# Nanobody mutations against Bacillus subtilis YwpF

The target is the uncharacterized protein YwpF from Bacillus subtilis.

Target sequence: MKTFKLVDLNVERVDKEEQSIEQFPLIDGLIINKEDGENHWLIEALVQKEHLSFFEQLQNSQSEAKVFVTITKKSNRPAQLTAAVKNIVKLEESIQVLLYGQMVTRKQQGTETILESLVKEGYTGTKLIEAFKQKL

Starting nanobody, numbered sequentially along the chain: EVQLVESGGGLVQPGGSLTLSCAASGSIFGINIMAWYRQAPGKKRELVAGITLLGSALYADSVKGRFTISRDNAKNSVYLQMNSLRAEDTAVYYCAVQTIFSNDPDHWGQGTLVTVSS

Computed backbone of the complex, before any changes:
Amino acid sequence: MKTFKLVDLNVERVDKEEQSIEQFPLIDGLIINKEDGENHWLIEALVQKEHLSFFEQLQNSQSEAKVFVTITKKSNRPAQLTAAVKNIVKLEESIQVLLYGQMVTRKQQGTETILESLVKEGYTGTKLIEAFKQKL
Amino acid sequence: EVQLVESGGGLVQPGGSLTLSCAASGSIFGINIMAWYRQAPGKKRELVAGITLLGSALYADSVKGRFTISRDNAKNSVYLQMNSLRAEDTAVYYCAVQTIFSNDPDHWGQGTLVTVSS
Repeated sequence: MKTFKLVDLNVERVDKEEQSIEQFPLIDGLIINKEDGENHWLIEALVQKEHLSFFEQLQNSQSEAKVFVTITKKSNRPAQLTAAVKNIVKLEESIQVLLYGQMVTRKQQGTETILESLVKEGYTGTKLIEAFKQKL
Repeated sequence: EVQLVESGGGLVQPGGSLTLSCAASGSIFGINIMAWYRQAPGKKRELVAGITLLGSALYADSVKGRFTISRDNAKNSVYLQMNSLRAEDTAVYYCAVQTIFSNDPDHWGQGTLVTVSS
């Protein structure tokens, strides 16, 4: 396994009416590659206690969320994971959140971006499928 | 499987100091919290101190200011520095690990005896 400094954390807020990305300022953070050939990664994030309800709601939903991480340096390109909250440790002034999931490959990210763009352009049904195949 | 090996227990006079050590080996991925518990004769096992992978520490009220937990992630080891020891600190001390797969400690050492006596 390989351990890296986590320097930025953004998590998708999945509300019924809108999707948004919320940034969580880090007091400290680590991200760990399991190196199992399955792209499993562990995220340890120390954040202000005010964020407890967000992460508790996500944990209680037992749902995975889109997570964007910046590793080592803030200038690096963010990476995307699909991950779930596994544990929350409550401290006096902070919480430590444990997320576990899989890093999304460049092919998967590219495919989702293409589909999202085509849907925004109004492609549906068979026309969506044909347009998607042409962009592969 | 995680294996835990404790050391450092012994006999010490009141006011004295001891350092407990615990090394984890085996399947160490997903170890989130390393902790020390203790059990005195006739009492329930209780948390003494715990430390997260990032180094955030929690202490039982009875040991705050006297005990210090630390962690060396490169060695997969946790340490308990016990100062100003009292007779009521006499117990078997257990190293414990909580993995990402459980909300409670899921791996335990065999224990090391600490006796505080004149």

Every structure here, and every gain, loss or tie in binding, is computed rather than measured.

## Position 54 and the surrounding loops

The N32Y+L54Y+L58H variant's predicted grip on the target is far looser than the starting design's. Originally, binder Leu54 lies against the target's Asp28–Leu30 stretch, Glu44, Ala45 and Gln96, while binder Asn32 and Leu58 touch target Leu98 and Leu91, respectively. With aromatic rings at all three positions, no reliable pose emerges. Bulk may be the problem, but no single mutation can be blamed.

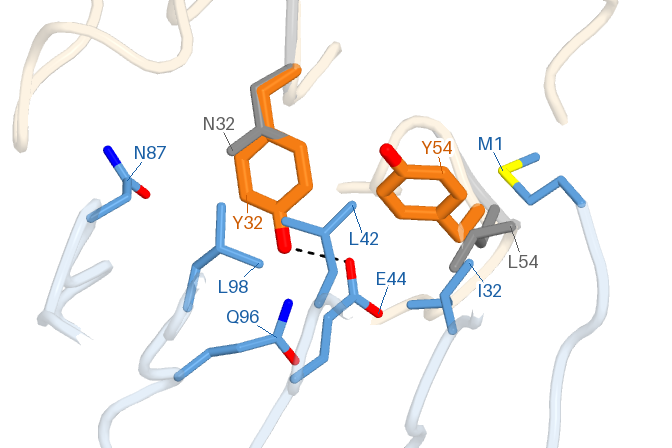
L54Y and N32Y near target Glu44, Gln96 and Leu98, with the old binder laid onto the new pose, old side chains gray, new ones orange and target residues blue. Here and below, any dashes link polar atoms that lie close in one sampled model; the discussion ignores those that don't recur across predictions.

F29V+L53W+L54Y — predicted call: far worse. Valine removes the ring that meets target Met1, Lys34 and Tyr100, while tryptophan and tyrosine replace neighboring leucines beside target Glu44. The nanobody again has no convincing placement, so crowding there is only an inference.

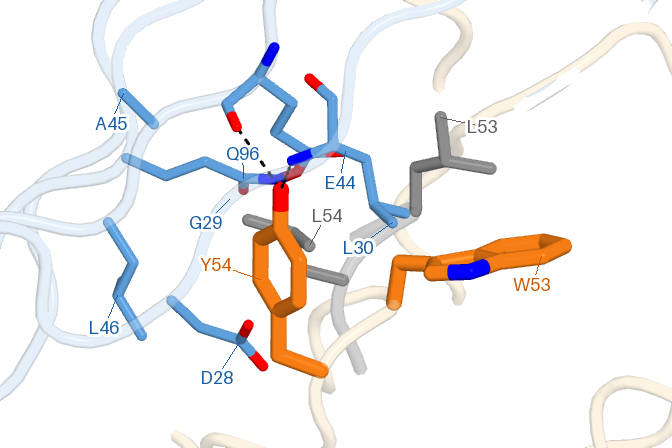
L54Y and L53W beside target Leu30, Glu44 and Gln96.

The I28V+N32H+L54R mutations severely compromise predicted affinity. They alter the binder's contacts with target Met1 and Leu98 and put a long, charged side chain in place of Leu54. Target Asp28 and Glu44 might seem inviting to arginine, yet the model finds no dependable pose. The starting design remains the baseline.

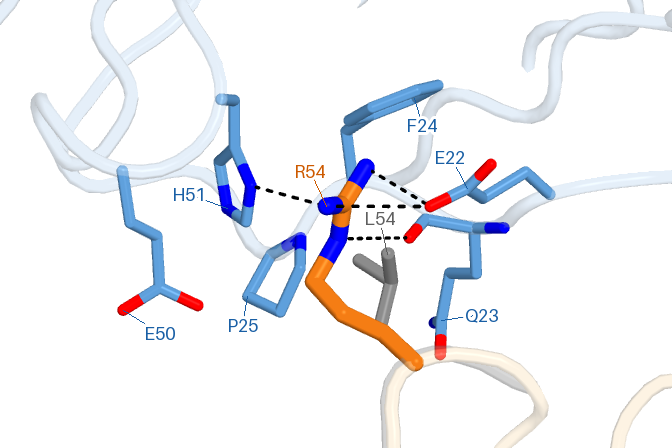
L54R with target Glu22, Phe24 and Glu50, the old binder laid onto the new pose.

## Around target Glu44 and Val89

I33F+L53R+L58K is predicted to improve binding, and becomes the baseline. Binder Leu53 touches only Glu44 on the target; arginine makes a salt bridge to that glutamate and also lies against target Leu30 and Ile32. A long chain with a positive tip suits such a mix of greasy surface and acid. Binder Phe33 rests on target Val89, which isoleucine only grazes, and Lys58 keeps the contact with target Leu91 while hydrogen bonding to the adjacent Lys90 backbone. The three mutations share the credit.

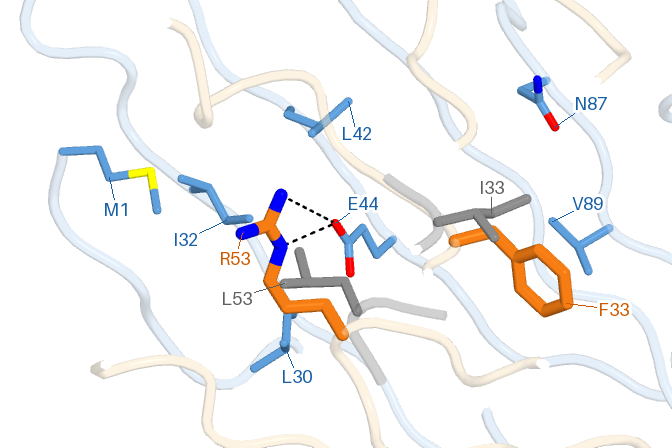
L53R and I33F with target Leu30, Ile32, Glu44 and Val89.

The T52Y+R53M variant's modelled grip is far looser than the baseline's. Methionine covers the same target residues as Arg53 but cannot form the salt bridge. Tyrosine reaches target Val89 but gives up binder Thr52's hydrogen bond to target Gln96, and binder Asn32 loses its bond there too. The missing polar interactions plausibly outweigh the new packing.

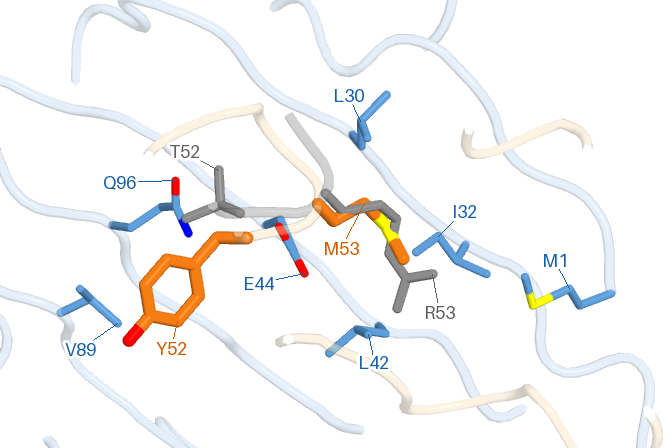
R53M and T52Y near target Glu44, Val89 and Gln96.

## Around target Asn87 and Leu98

I28T+N32I — predicted call: better, and both are carried forward. Isoleucine at binder position 32 sacrifices the hydrogen bond to target Gln96, but keeps Leu98 and adds Asn87 as packing partners. A branched hydrocarbon may fit this strand surface well. Binder position 28 loses only a glancing touch on target Met1, although its contribution cannot be separated out.

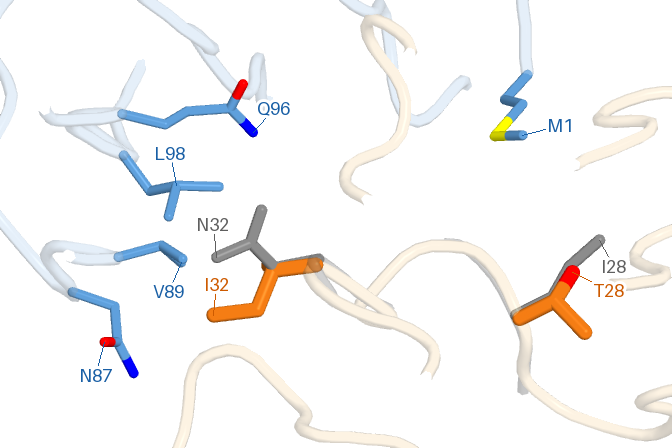
N32I and I28T with target Met1, Asn87, Gln96 and Leu98.

The I32N+S56A+F101Y mutations leave predicted affinity about the same, and the baseline stays. The restored asparagine hydrogen bonds to target Asn87 and Gln96 while still touching Leu98. Binder Ala56 settles against target Leu46, which serine only brushes, and neither ring at binder position 101 engages steadily. Asparagine may be tolerable when its amide finds partners, or the other changes may offset its cost.

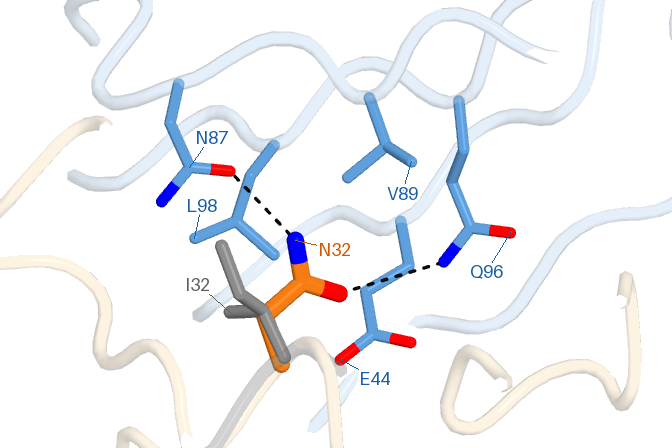
I32N among target Asn87, Val89, Gln96 and Leu98.

T52S+Q98N+I100L is expected to impair binding severely. Serine keeps the hydrogen bond to target Gln96 but, lacking threonine's methyl, loses the packing there and on target Leu91. The shorter binder Asn98 no longer reaches target Asn87. Binder Leu100 meets target Leu42, Lys86 and Tyr100, but its backbone also lets go of Asn87. Loosening that anchor may cost more than the added packing returns.

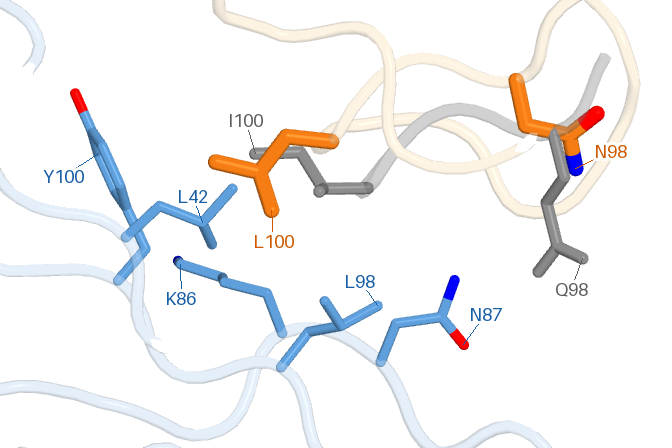
I100L and Q98N with target Leu42, Lys86, Asn87 and Tyr100.

## CDR2, from target Glu44 to Glu92

The I32N+R53I variant's computed grip is far looser than the baseline's. Binder Ile53 still touches target Glu44, but has neither the charge to pair with it nor the reach for target Leu30 and Ile32. Binder Asn32 this time only rests on target Leu98, with no hydrogen bonds to the target. Since I32N is tolerated in another combination, losing arginine is the likelier cause.

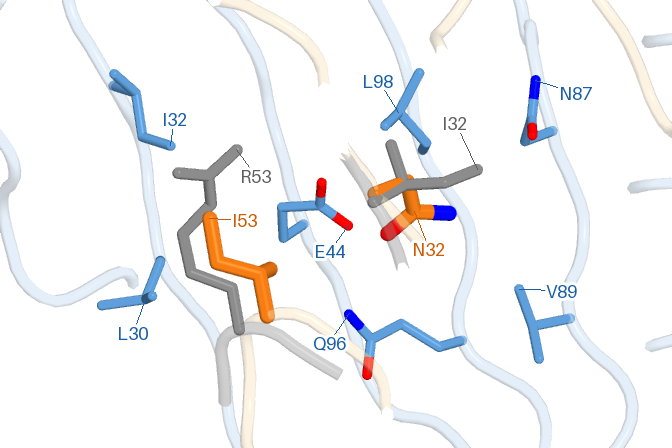
R53I and I32N near target Leu30, Ile32, Glu44 and Leu98.

S56G+A57T — predicted call: slightly better, enough to become the baseline. Binder Ala57 has no stable contact, whereas Thr57 forms a backbone-to-backbone hydrogen bond with target Glu92. Binder Gly56 only skims target Leu91, but its flexibility may help the loop settle. Consistent with that, binder Thr52 gains target Val89, and Leu54 gains target Glu44 and Gln96.

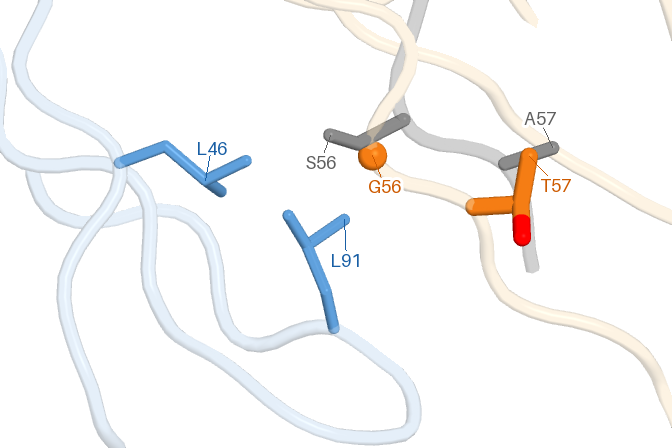
S56G and A57T beside target Leu46 and Leu91.

The I32N+R53L+N103S mutations greatly compromise expected affinity. Leucine keeps target Leu30 and Glu44 but loses target Ile32 and the salt bridge. Asparagine retains target Leu98 while surrendering isoleucine's packing on Asn87 and Val89. Binder position 103 is marginal either way, and Thr57's backbone bond disappears. Once more, an uncharged residue at binder position 53 accompanies a large loss.

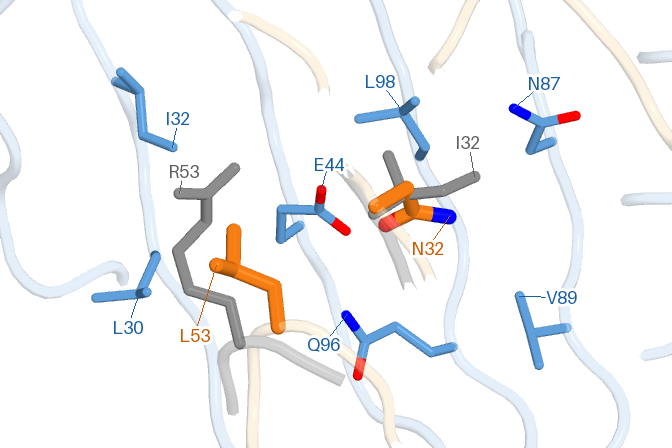
R53L and I32N with target Leu30, Glu44, Asn87 and Leu98.

## The nonpolar side chains of CDR1 and CDR2

F29Q+I32V is predicted to impair binding by a wide margin. In the baseline, binder Phe29 spreads across target Met1, Ile32, Lys34, Leu42 and Tyr100; glutamine keeps only Met1. Valine, a carbon short of isoleucine, holds target Leu98 but misses Asn87 and Val89. Binder Arg53 also loses packing, suggesting that the disturbance spreads into CDR2.

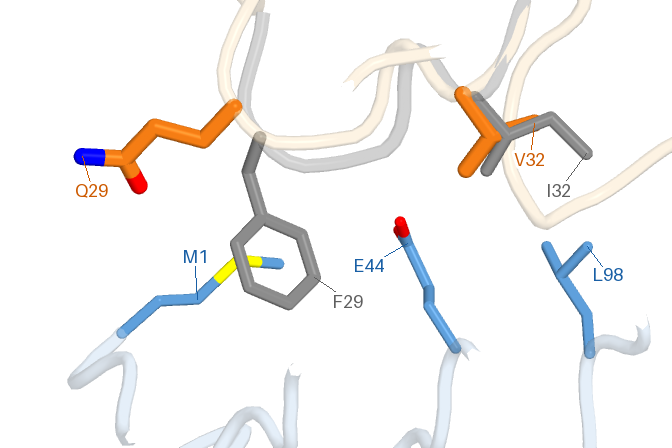
F29Q and I32V with target Met1, Glu44 and Leu98, the old binder laid onto the new pose.

The F29Y+F33L variant's predicted grip is looser than the baseline's. Binder Tyr29 preserves most of phenylalanine's contacts but loses target Tyr100, and binder Leu33 scarcely reaches target Val89. Keeping a ring at position 29 may explain why this loss is milder than the previous one.

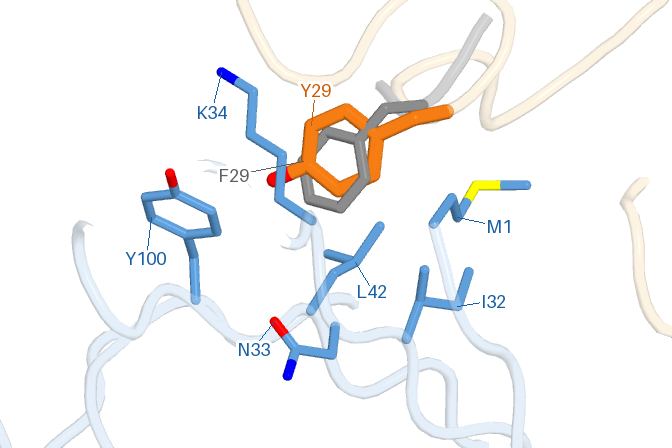
F29Y among target Met1, Ile32, Lys34, Leu42 and Tyr100.

I32T+L54Y+K58Y — predicted call: far worse. Threonine puts a hydroxyl where isoleucine meets target Val89 and Leu98, while tyrosines replace the closely surrounded binder Leu54 and the lysine lying on target Leu91. No trustworthy pose results, so new contacts cannot explain the loss, though it echoes the other Leu54 replacements.

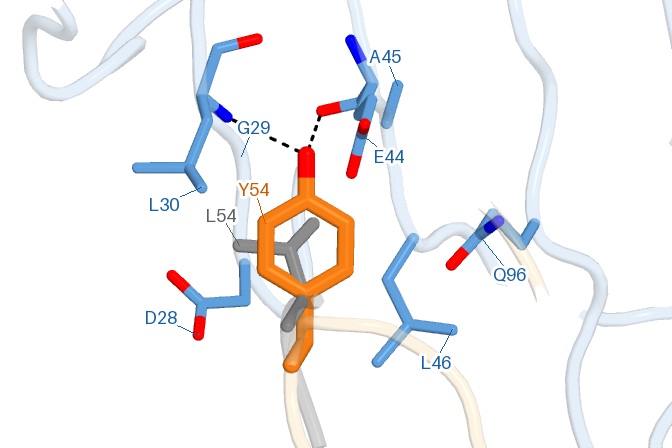
L54Y with target Asp28, Leu30, Glu44, Leu46 and Gln96.

## The whole interface

The best design carries I28T+N32I+I33F+L53R+S56G+A57T+L58K. It is predicted to bind far better than the start, with a confidently modelled interface.

Final sequence: EVQLVESGGGLVQPGGSLTLSCAASGSTFGIIFMAWYRQAPGKKRELVAGITRLGGTKYADSVKGRFTISRDNAKNSVYLQMNSLRAEDTAVYYCAVQTIFSNDPDHWGQGTLVTVSS

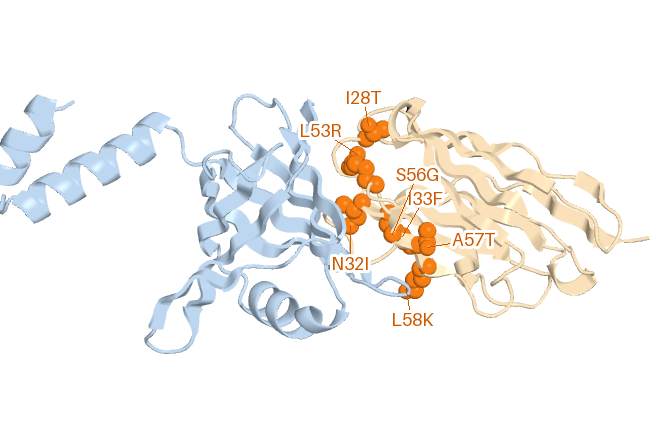
The final complex, with the target pale blue, the binder pale orange and side chains that differ from the start as orange spheres.

The predictions favor a nonpolar CDR1 face: Phe29 on the target patch around Leu42 and Tyr100, Phe33 on target Val89, and isoleucine at 32 over target Leu98, though hydrogen-bonded asparagine may serve. In CDR2, they favor Thr52 bonding to target Gln96, Arg53 pairing with target Glu44, and leucine at 54. Backbone hydrogen bonds complete the interface, from binder Thr57 and Tyr59 to target Glu92, which also pairs with framework Lys64, and from binder Ile100 and Ser102 to target Asn87.

They disfavor tyrosine or arginine at binder position 54, uncharged replacements for Arg53, loss of the ring at 29, and CDR3 changes that release target Asn87. Each preference is inferred from mutations made in combination, so those recurring across variants, especially at 53 and 54, deserve the most weight.